# Minibinder edits against an HTH arsR-type domain

The target is an HTH arsR-type domain-containing protein from the Asgard group.

Target sequence: MSSKINNWLELINKKKSKKEYIKELKEKVQAIKKEEEFKKDLTYFTALGNELRLVILKLLESESLCTCVLAETFGMSESSISHHLRILENAGLIIGSKKGLYIAYYTKSNLIAELSEKE

Starting binder: MSKLLRRISRIANPAKRLLVYEGVQILLRAEGGKYESEYKETGSEEAKRKSEKFKSQAAEFQKAIDEAKAAQ

In silico complex, binder last:
């Protein structure tokens, strides 16, 4: 019952103990999770990586829409649509604005604005 | 824009990666349209340049989308 990790370290000619190597990797994991860019990418890419939310964004490209219209369009409850809108809004991809008794949603390009400034 | 394309290319799930490429393209087009409208209303040369920039960036994403679909 040899350690698979020790065998791997020997295979790749790593001159560190298993304990030291795993400790270093755990520290790298924590450092990556704390990176601002990583946190932003995770939030934005998770929000975008859903077919329903992608279609919602496509519809909003040409006009603003409220939750009730989206719910009717997709044959879903307003609470289910609201869940997806909240995910998009929390990621900074859409914004809600009061229009009478409704909230009209529009695209908001936080990701694009930030990337434009970096490039 | 190449930095963003590289970060998206690191997404391991190819179906999710494609959806993210498409989502970013939608946002780029929306921003380009916003500045196109501003140019038409004000004649701002900066708005015109921004509109063209976002349209060009959307075209870069179209290439990534086409390649991702062809690889499937």
């Amino acid at each position: 019952m040899s350690s698979k990790i020790n065998n791997w370290l020997e295979l790749i000619n790593k001159k560190k103990s298993k304990k030291e190597y795993i400790k270093e990797l755990k520290e790298k994991v924590q450092a990556i999770k704390k990176e601002e860019e990583f946190k932003k990418d995770l939030t934005y890419f998770t929000a975008l990586g859903n077919e329903l939310r992608l279609v919602i964004l496509k519809l909003l490209e040409s006009e603003s829409l409220c939750t009730c219209v989206l719910a009717e369009t997709f044959g879903m409850s307003e609470s289910s649509i609201s869940h997806h809108l909240r995910i998009l809004e929390n990621a900074g991809l859409i914004i809600g604005s009061k229009k009478g008794l409704y909230i009209a949603y529009y695209t908001k390009s936080n990701l694009i604005a930030e990337l434009s400034e970096k490039e | 824009m190449s930095k963003l394309l590289r970060r998206i290319s690191r997404i391991a799930n190819p179906a999710k990666r494609l959806l993210v490429y498409e989502g970013v393209q939608i946002l780029l087009r929306a921003e380009g349209g916003k500045y196109e409208s501003e140019y038409k209303e004000t004649g701002s040369e900066e708005a015109k340049r921004k509109s063209e920039k976002f349209k060009s960036q959307a075209a870069e994403f179209q290439k990534a989308i086409d390649e991702a679909k062809a690889a499937q």

All structures and binding outcomes here are computed predictions, not measurements.

## Binder helix 1 and its partners

Step 1. With M1Q, L4A and K53R, the binder may well bind less avidly than the starting design, which remains the current lead. In that design, M1 makes a backbone hydrogen bond to target E119, L4 packs against target F45 and L115, and K53 grazes target S116. The variant has no reliable pose, though alanine would plausibly leave the hydrophobic patch underfilled.

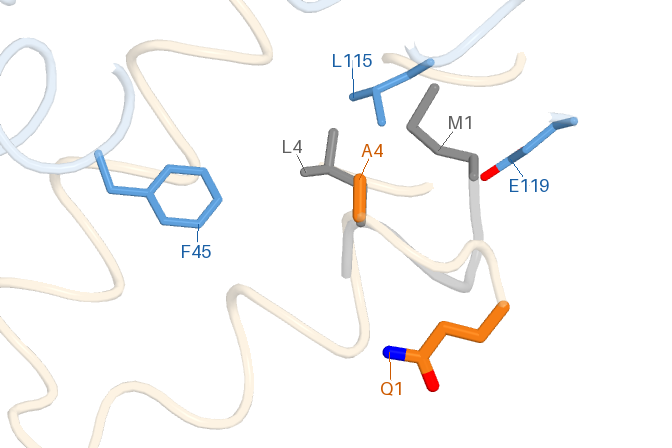
L4A and M1Q laid onto the earlier pose near target F45, L115 and E119, with old side chains gray, new ones orange and target residues blue. Throughout, dashed lines are the polar contacts of just the one model drawn; a bond that most other predictions lack is treated as absent in the text.

Step 2. Against the current lead, K3M, L4F and E31L lower predicted affinity. K3 only brushes target E119, whereas E31 hydrogen-bonds to target S109, which a leucine side chain cannot do. Phenylalanine may also fit poorly in place of L4, but the pose is too uncertain to tell.

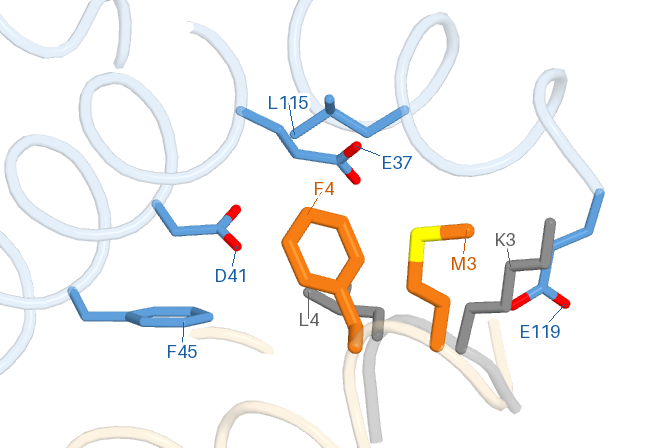
L4F and K3M near target F45, L115 and E119.

## Binder helices 2 and 3

Step 3. In silico, I26V, K34R and F54L should raise affinity greatly. The smaller V26 keeps target L57 and K58, trading target L54 for E61. R34 hydrogen-bonds to target T107, where lysine had no steady partner, while binder L54 gives up the phenylalanine's contact with target I112.

Binder E22 also gains a salt bridge to target K58, and binder R29 leaves that like charge to rest against target E61. Better charge pairing may contribute, although no single edit can be credited. All three carry forward into the new lead.

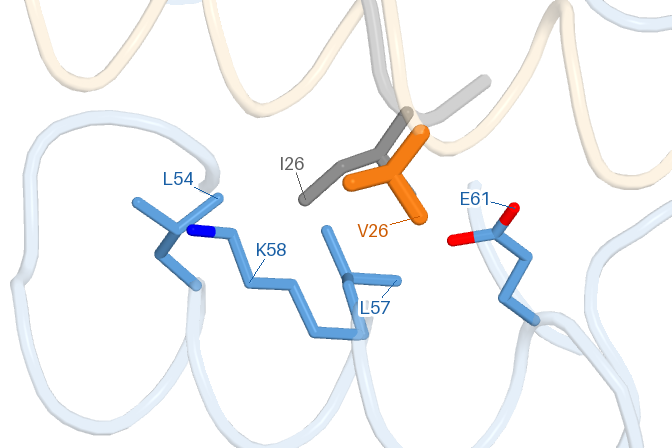
I26V beside target L54, L57, K58 and E61.

Step 4. The K53R and Q57H variant is predicted to bind better, and it becomes the current lead. K53 had no steady contact, but R53 hydrogen-bonds to the backbone of target S116 and lies along S116, E117 and K118. H57 packs against target L115, where glutamine only grazed I112. Together they appear to secure helix 3 against the target's C-terminal end.

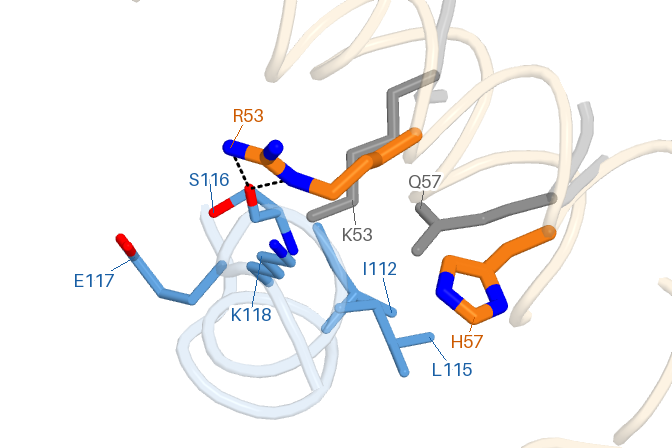
K53R and Q57H near target I112, L115, S116, E117 and K118.

Step 5. Should R34E and R53S be adopted, the target is expected to be held more weakly, so the lead stands. R34 hydrogen-bonds to both the side chain and backbone of target T107, which E34 scarcely reaches. S53 loses the contacts with target S116 through K118 and merely brushes I112. Both positions seem to benefit from a long hydrogen-bond donor.

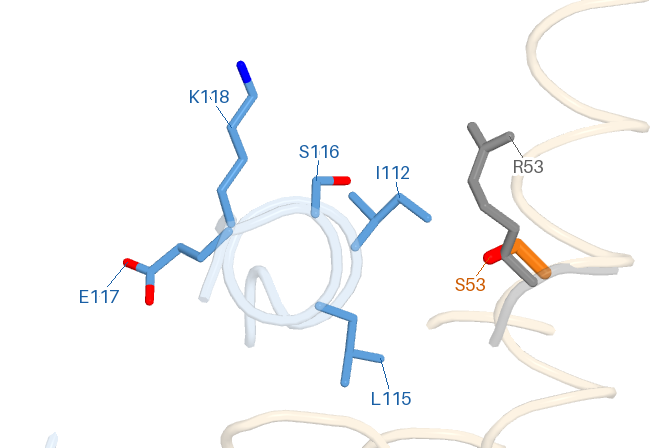
R53S near target I112 and L115 through K118.

Step 6. G23A and A30L, compared with the current lead, produce far looser predicted binding and are not kept. G23 lies lightly against target L48, L54 and L57, and A30 rests on target E61. No dependable pose emerges, but larger side chains at these sites could hold helix 2 away from the target.

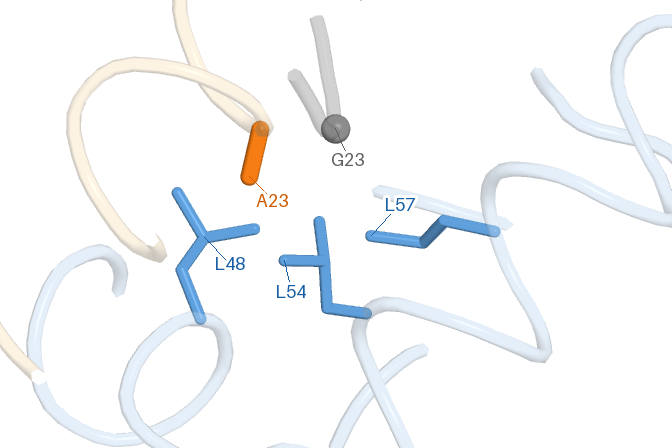
G23A facing target L48, L54 and L57.

## Charged contacts and the hydrophobic face

Step 7. With R7N, R29P and E31Q, the binder may well bind much less avidly, and the lead is unchanged. The edits remove the charges behind salt bridges from R7 to target E37 and D41, R29 to target E61, and E31 to target K108. Proline may also distort helix 2. The variant cannot be placed with confidence, so these remain inferences.

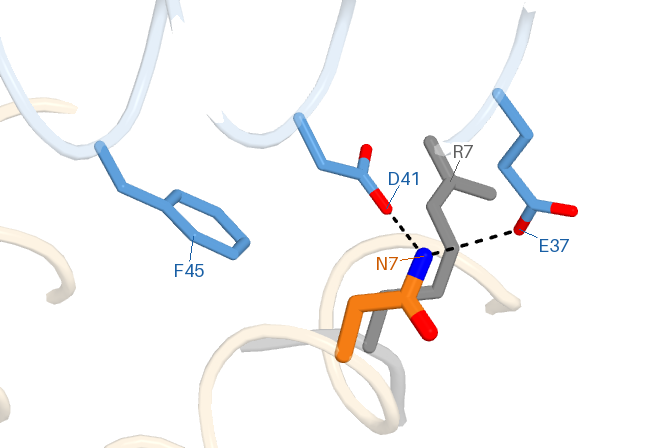
R7N near target E37, D41 and F45.

Step 8. Relative to the current lead, K16F, L27I and R53M sharply lower predicted affinity and are set aside. F16 packs against target F45 and G49, which lysine only grazed. I27 keeps target T107 and S109 but exchanges I112 for L93 and L111. M53 touches target I112 and forfeits the hydrogen bond to S116. The added hydrophobic contacts apparently do not offset what is lost.

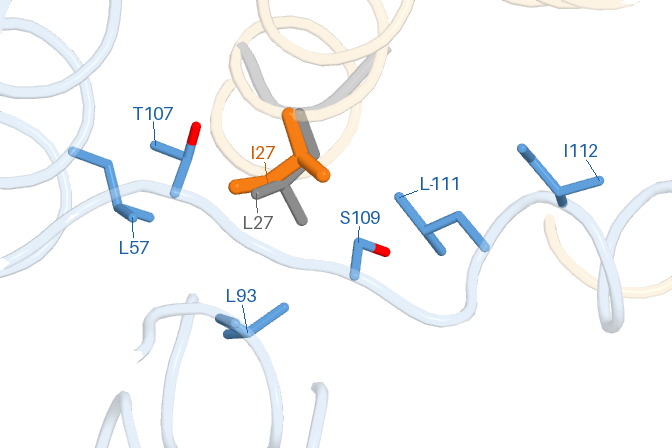
L27I among target L93, T107, S109, L111 and I112.

Step 9. In silico, L27V, L28F and L54F should lower affinity markedly, leaving the lead in place. In the lead, L27 contacts target T107, S109 and I112, L28 contacts target I112 and L115, and binder L54 now sits against target L115 and S116. Valine may fall short and the aromatic rings may crowd this region, but there is no trustworthy pose to check.

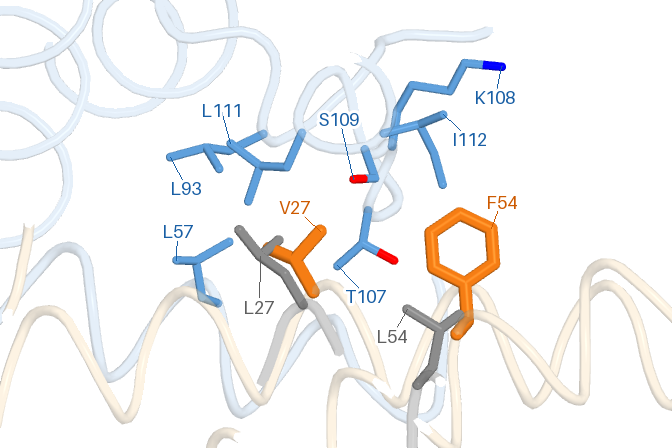
L27V and L54F near target T107, S109, L111 and I112.

Step 10. The K16F, L28V and G32A variant is predicted to bind better, and all three edits enter the current lead. F16 again turns a glancing contact into packing on target F45 and G49, this time with L27 and R53 intact. V28 keeps target I112 but releases L115. Position 32 has no steady target contact before or after, though alanine may stabilize the helix. The individual contributions are unresolved.

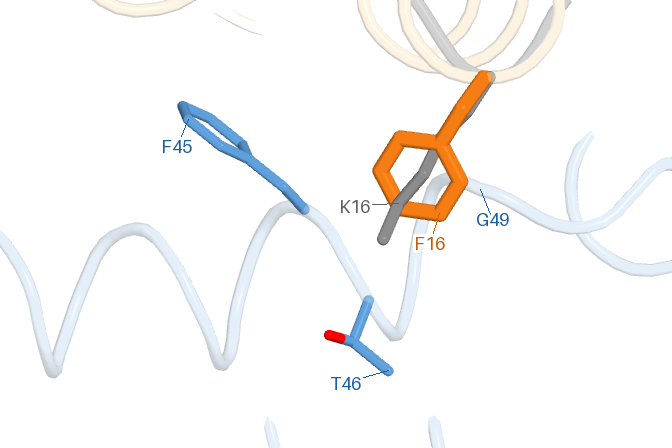
K16F beside target F45, T46 and G49.

Step 11. Should L4Y, V24Y and H57W be adopted, the modelled hold on the target would be far weaker, so they are dropped. L4 now packs against target L111, V24 skims target L48, L111 and I112, and H57 meets target L115. Three larger rings may overfill this area, although the pose is unresolved.

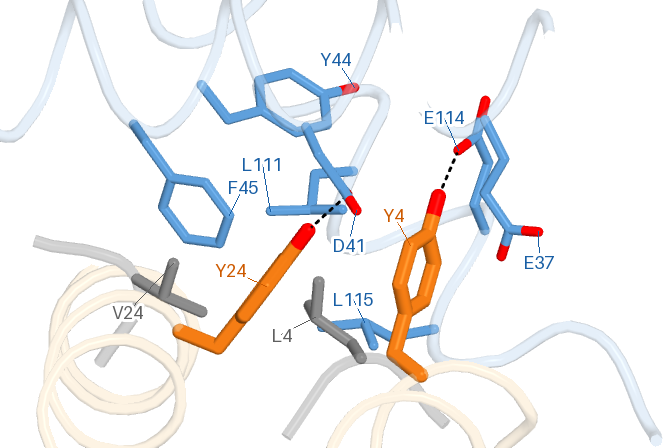
L4Y and V24Y near target F45, L111 and L115.

Step 12. F16K and R34Y, set against the current lead, produce much looser predicted binding and are not retained. K16 keeps target G49 but loses F45. Y34 finds no steady partner, giving up the hydrogen bonds to target T107. Removing arginine's like charge near target K108 is evidently not enough to compensate.

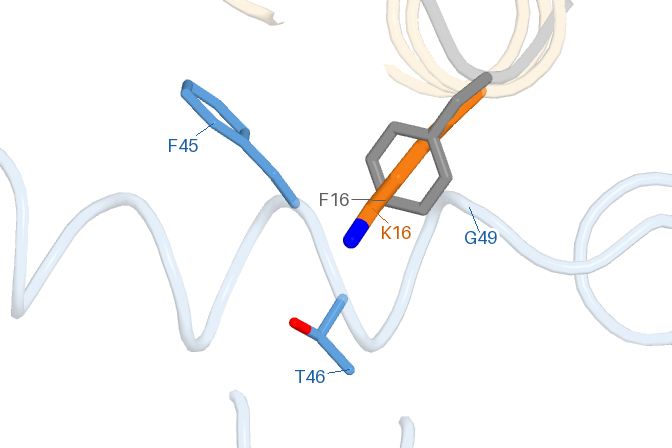
F16K beside target F45, T46 and G49.

## Along binder helix 2

Step 13. With G23S and A30I, the binder may well bind far less avidly, and the lead holds. S23 packs on target L48 and hydrogen-bonds to its backbone, while I30 adds target T107 to the existing E61 contact. However, binder E22 loses its salt bridge to target K58, V26 loses target E61, and L27 loses target T107. As in step 6, extra bulk may displace the helix.

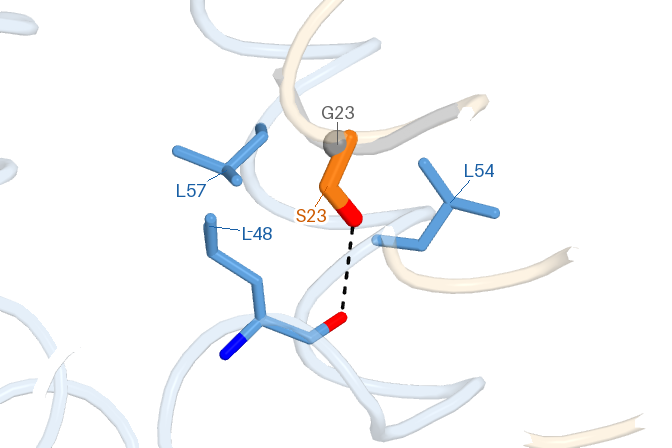
G23S facing target L48, L54 and L57.

Step 14. With the current lead as the baseline, V20I and R34E strongly reduce predicted affinity and are discarded. I20 contacts target F45 and L48 just as valine does, but neighboring binder L19 loses target N50 and E51. E34 again forfeits the hydrogen bonds to target T107. That recurring loss suggests a cause without clearing isoleucine.

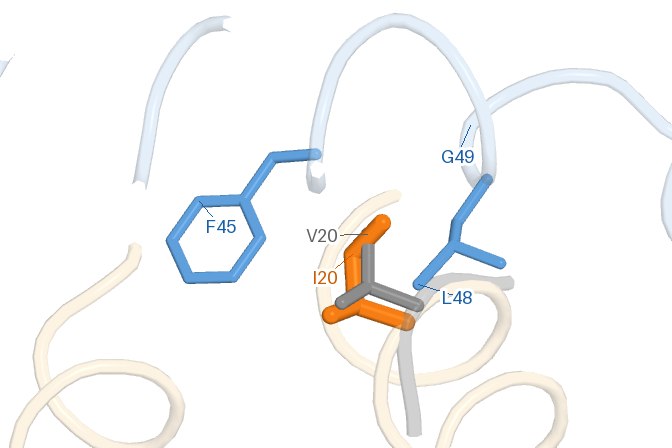
V20I beside target F45, L48 and G49.

Step 15. In silico, V20A, R29K and E31G should lower affinity steeply, so the lead stays. Alanine offers less surface to target F45 and L48, and glycine cannot pair with target K108 or match glutamate's packing on I112. Lysine retains the charge that pairs with target E61. Without a credible pose, the cause is uncertain.

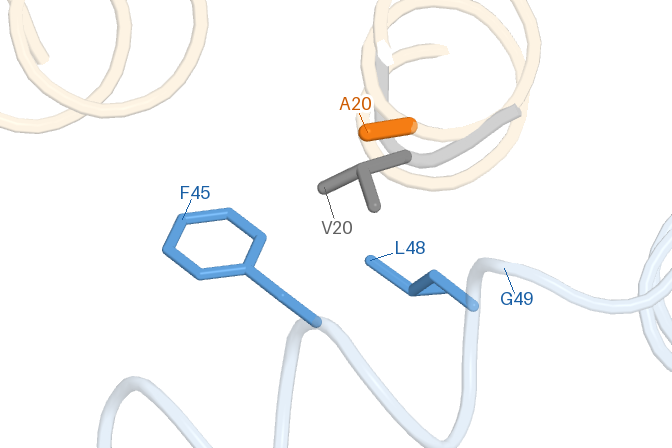
V20A beside target F45, L48 and G49.

Step 16. The L19Y, A30T and R53P variant is predicted to bind far worse and is not carried forward. Y19 preserves contact with target G49, N50 and E51, and T30 with target E61. P53 loses arginine's hold on target S116 through K118 and may kink helix 3. Binder E31 also loses its salt bridge to target K108.

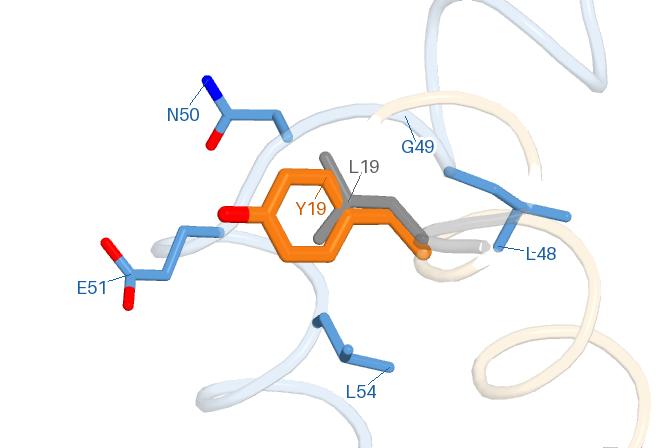
L19Y near target G49, N50, E51 and L54.

Step 17. Should I8F, L19S and R34F be adopted, the target is expected to be held much more weakly, and the lead is kept. I8 normally packs on target F45, and L19 covers target G49 through E51. Serine offers less cover, and phenylalanine cannot reproduce R34's hydrogen bonds to target T107. The variant's own contacts cannot be reliably assigned.

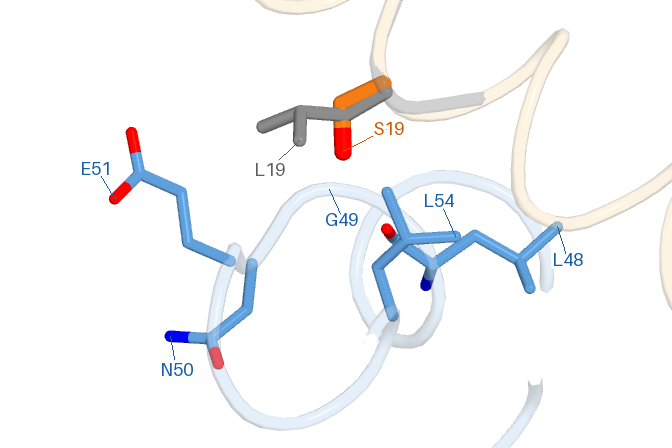
L19S laid onto the earlier pose near target G49, N50 and E51.

## The target's C-terminal region and acidic patch

Step 18. A30M and E31D, compared with the current lead, produce far looser predicted binding and are left out. M30 adds target T107 to its E61 contact, but binder R29 loses its packing on target E61. The shorter D31 hydrogen-bonds to the backbone of target L111 and I112 instead of pairing with K108. Side-chain length may matter here as well as charge.

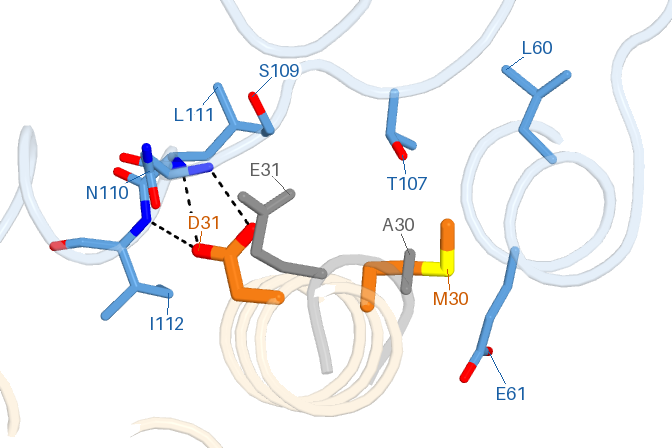
E31D and A30M near target E61, T107, L111 and I112.

Step 19. With L4Q, R7K and L19D, the binder may well bind far less avidly, so the lead is unchanged. Polar groups replace the leucines that meet target L111 and G49 through E51, and D19 could repel target E51. K7 keeps its charge but may bridge target E37 and D41 less well than arginine. No firm pose is available to test these ideas.

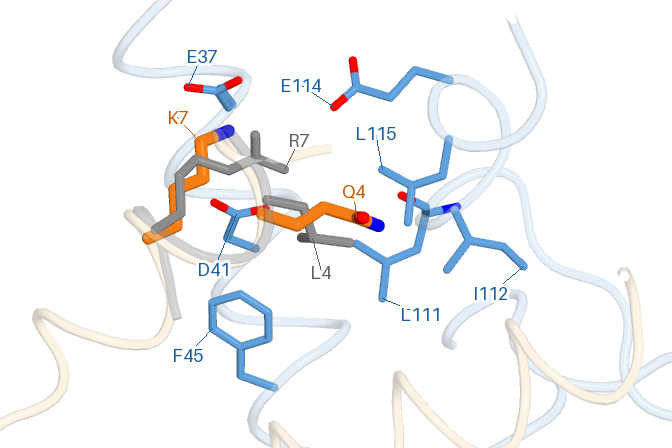
R7K and L4Q laid onto the earlier pose near target E37, D41 and L111.

## The whole interface

The best design comes from step 10 and carries K16F, I26V, L28V, G32A, K34R, K53R, F54L and Q57H. It has a confidently modelled interface and is predicted to bind far better than the starting design.

Final binder: MSKLLRRISRIANPAFRLLVYEGVQVLVRAEAGRYESEYKETGSEEAKRKSERLKSHAAEFQKAIDEAKAAQ

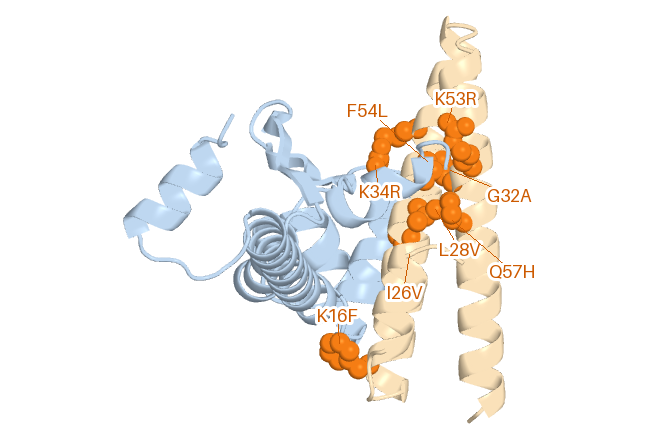
The final complex, with the target pale blue, the binder pale orange and side chains that differ from the start as orange spheres.

Because edits always came in groups, preferences at single positions are inferences. The predictions favor a hydrophobic face, with binder I8, I11, F16 and V20 around target F45, and L19 over target G49 through E51. They also favor moderately sized aliphatic residues, with binder V26 against target L57, L27 and V28 against target I112, and L4 against target L111. Binder L54 and H57 cover target L115.

Around that face, the predictions favor long charged side chains. Binder R7 pairs with target E37 and D41, E22 with target K58, R29 with target E61, and E31 with target K108. Arginines at binder positions 34 and 53 supply hydrogen bonds to target T107 and S116.

The predictions disfavor enlarging binder G23 and A30, replacing R34 or R53, shortening or neutralizing E31, making L4 or L19 polar, placing proline in the helices, and crowding the target's L111 to L115 stretch with large aromatic rings.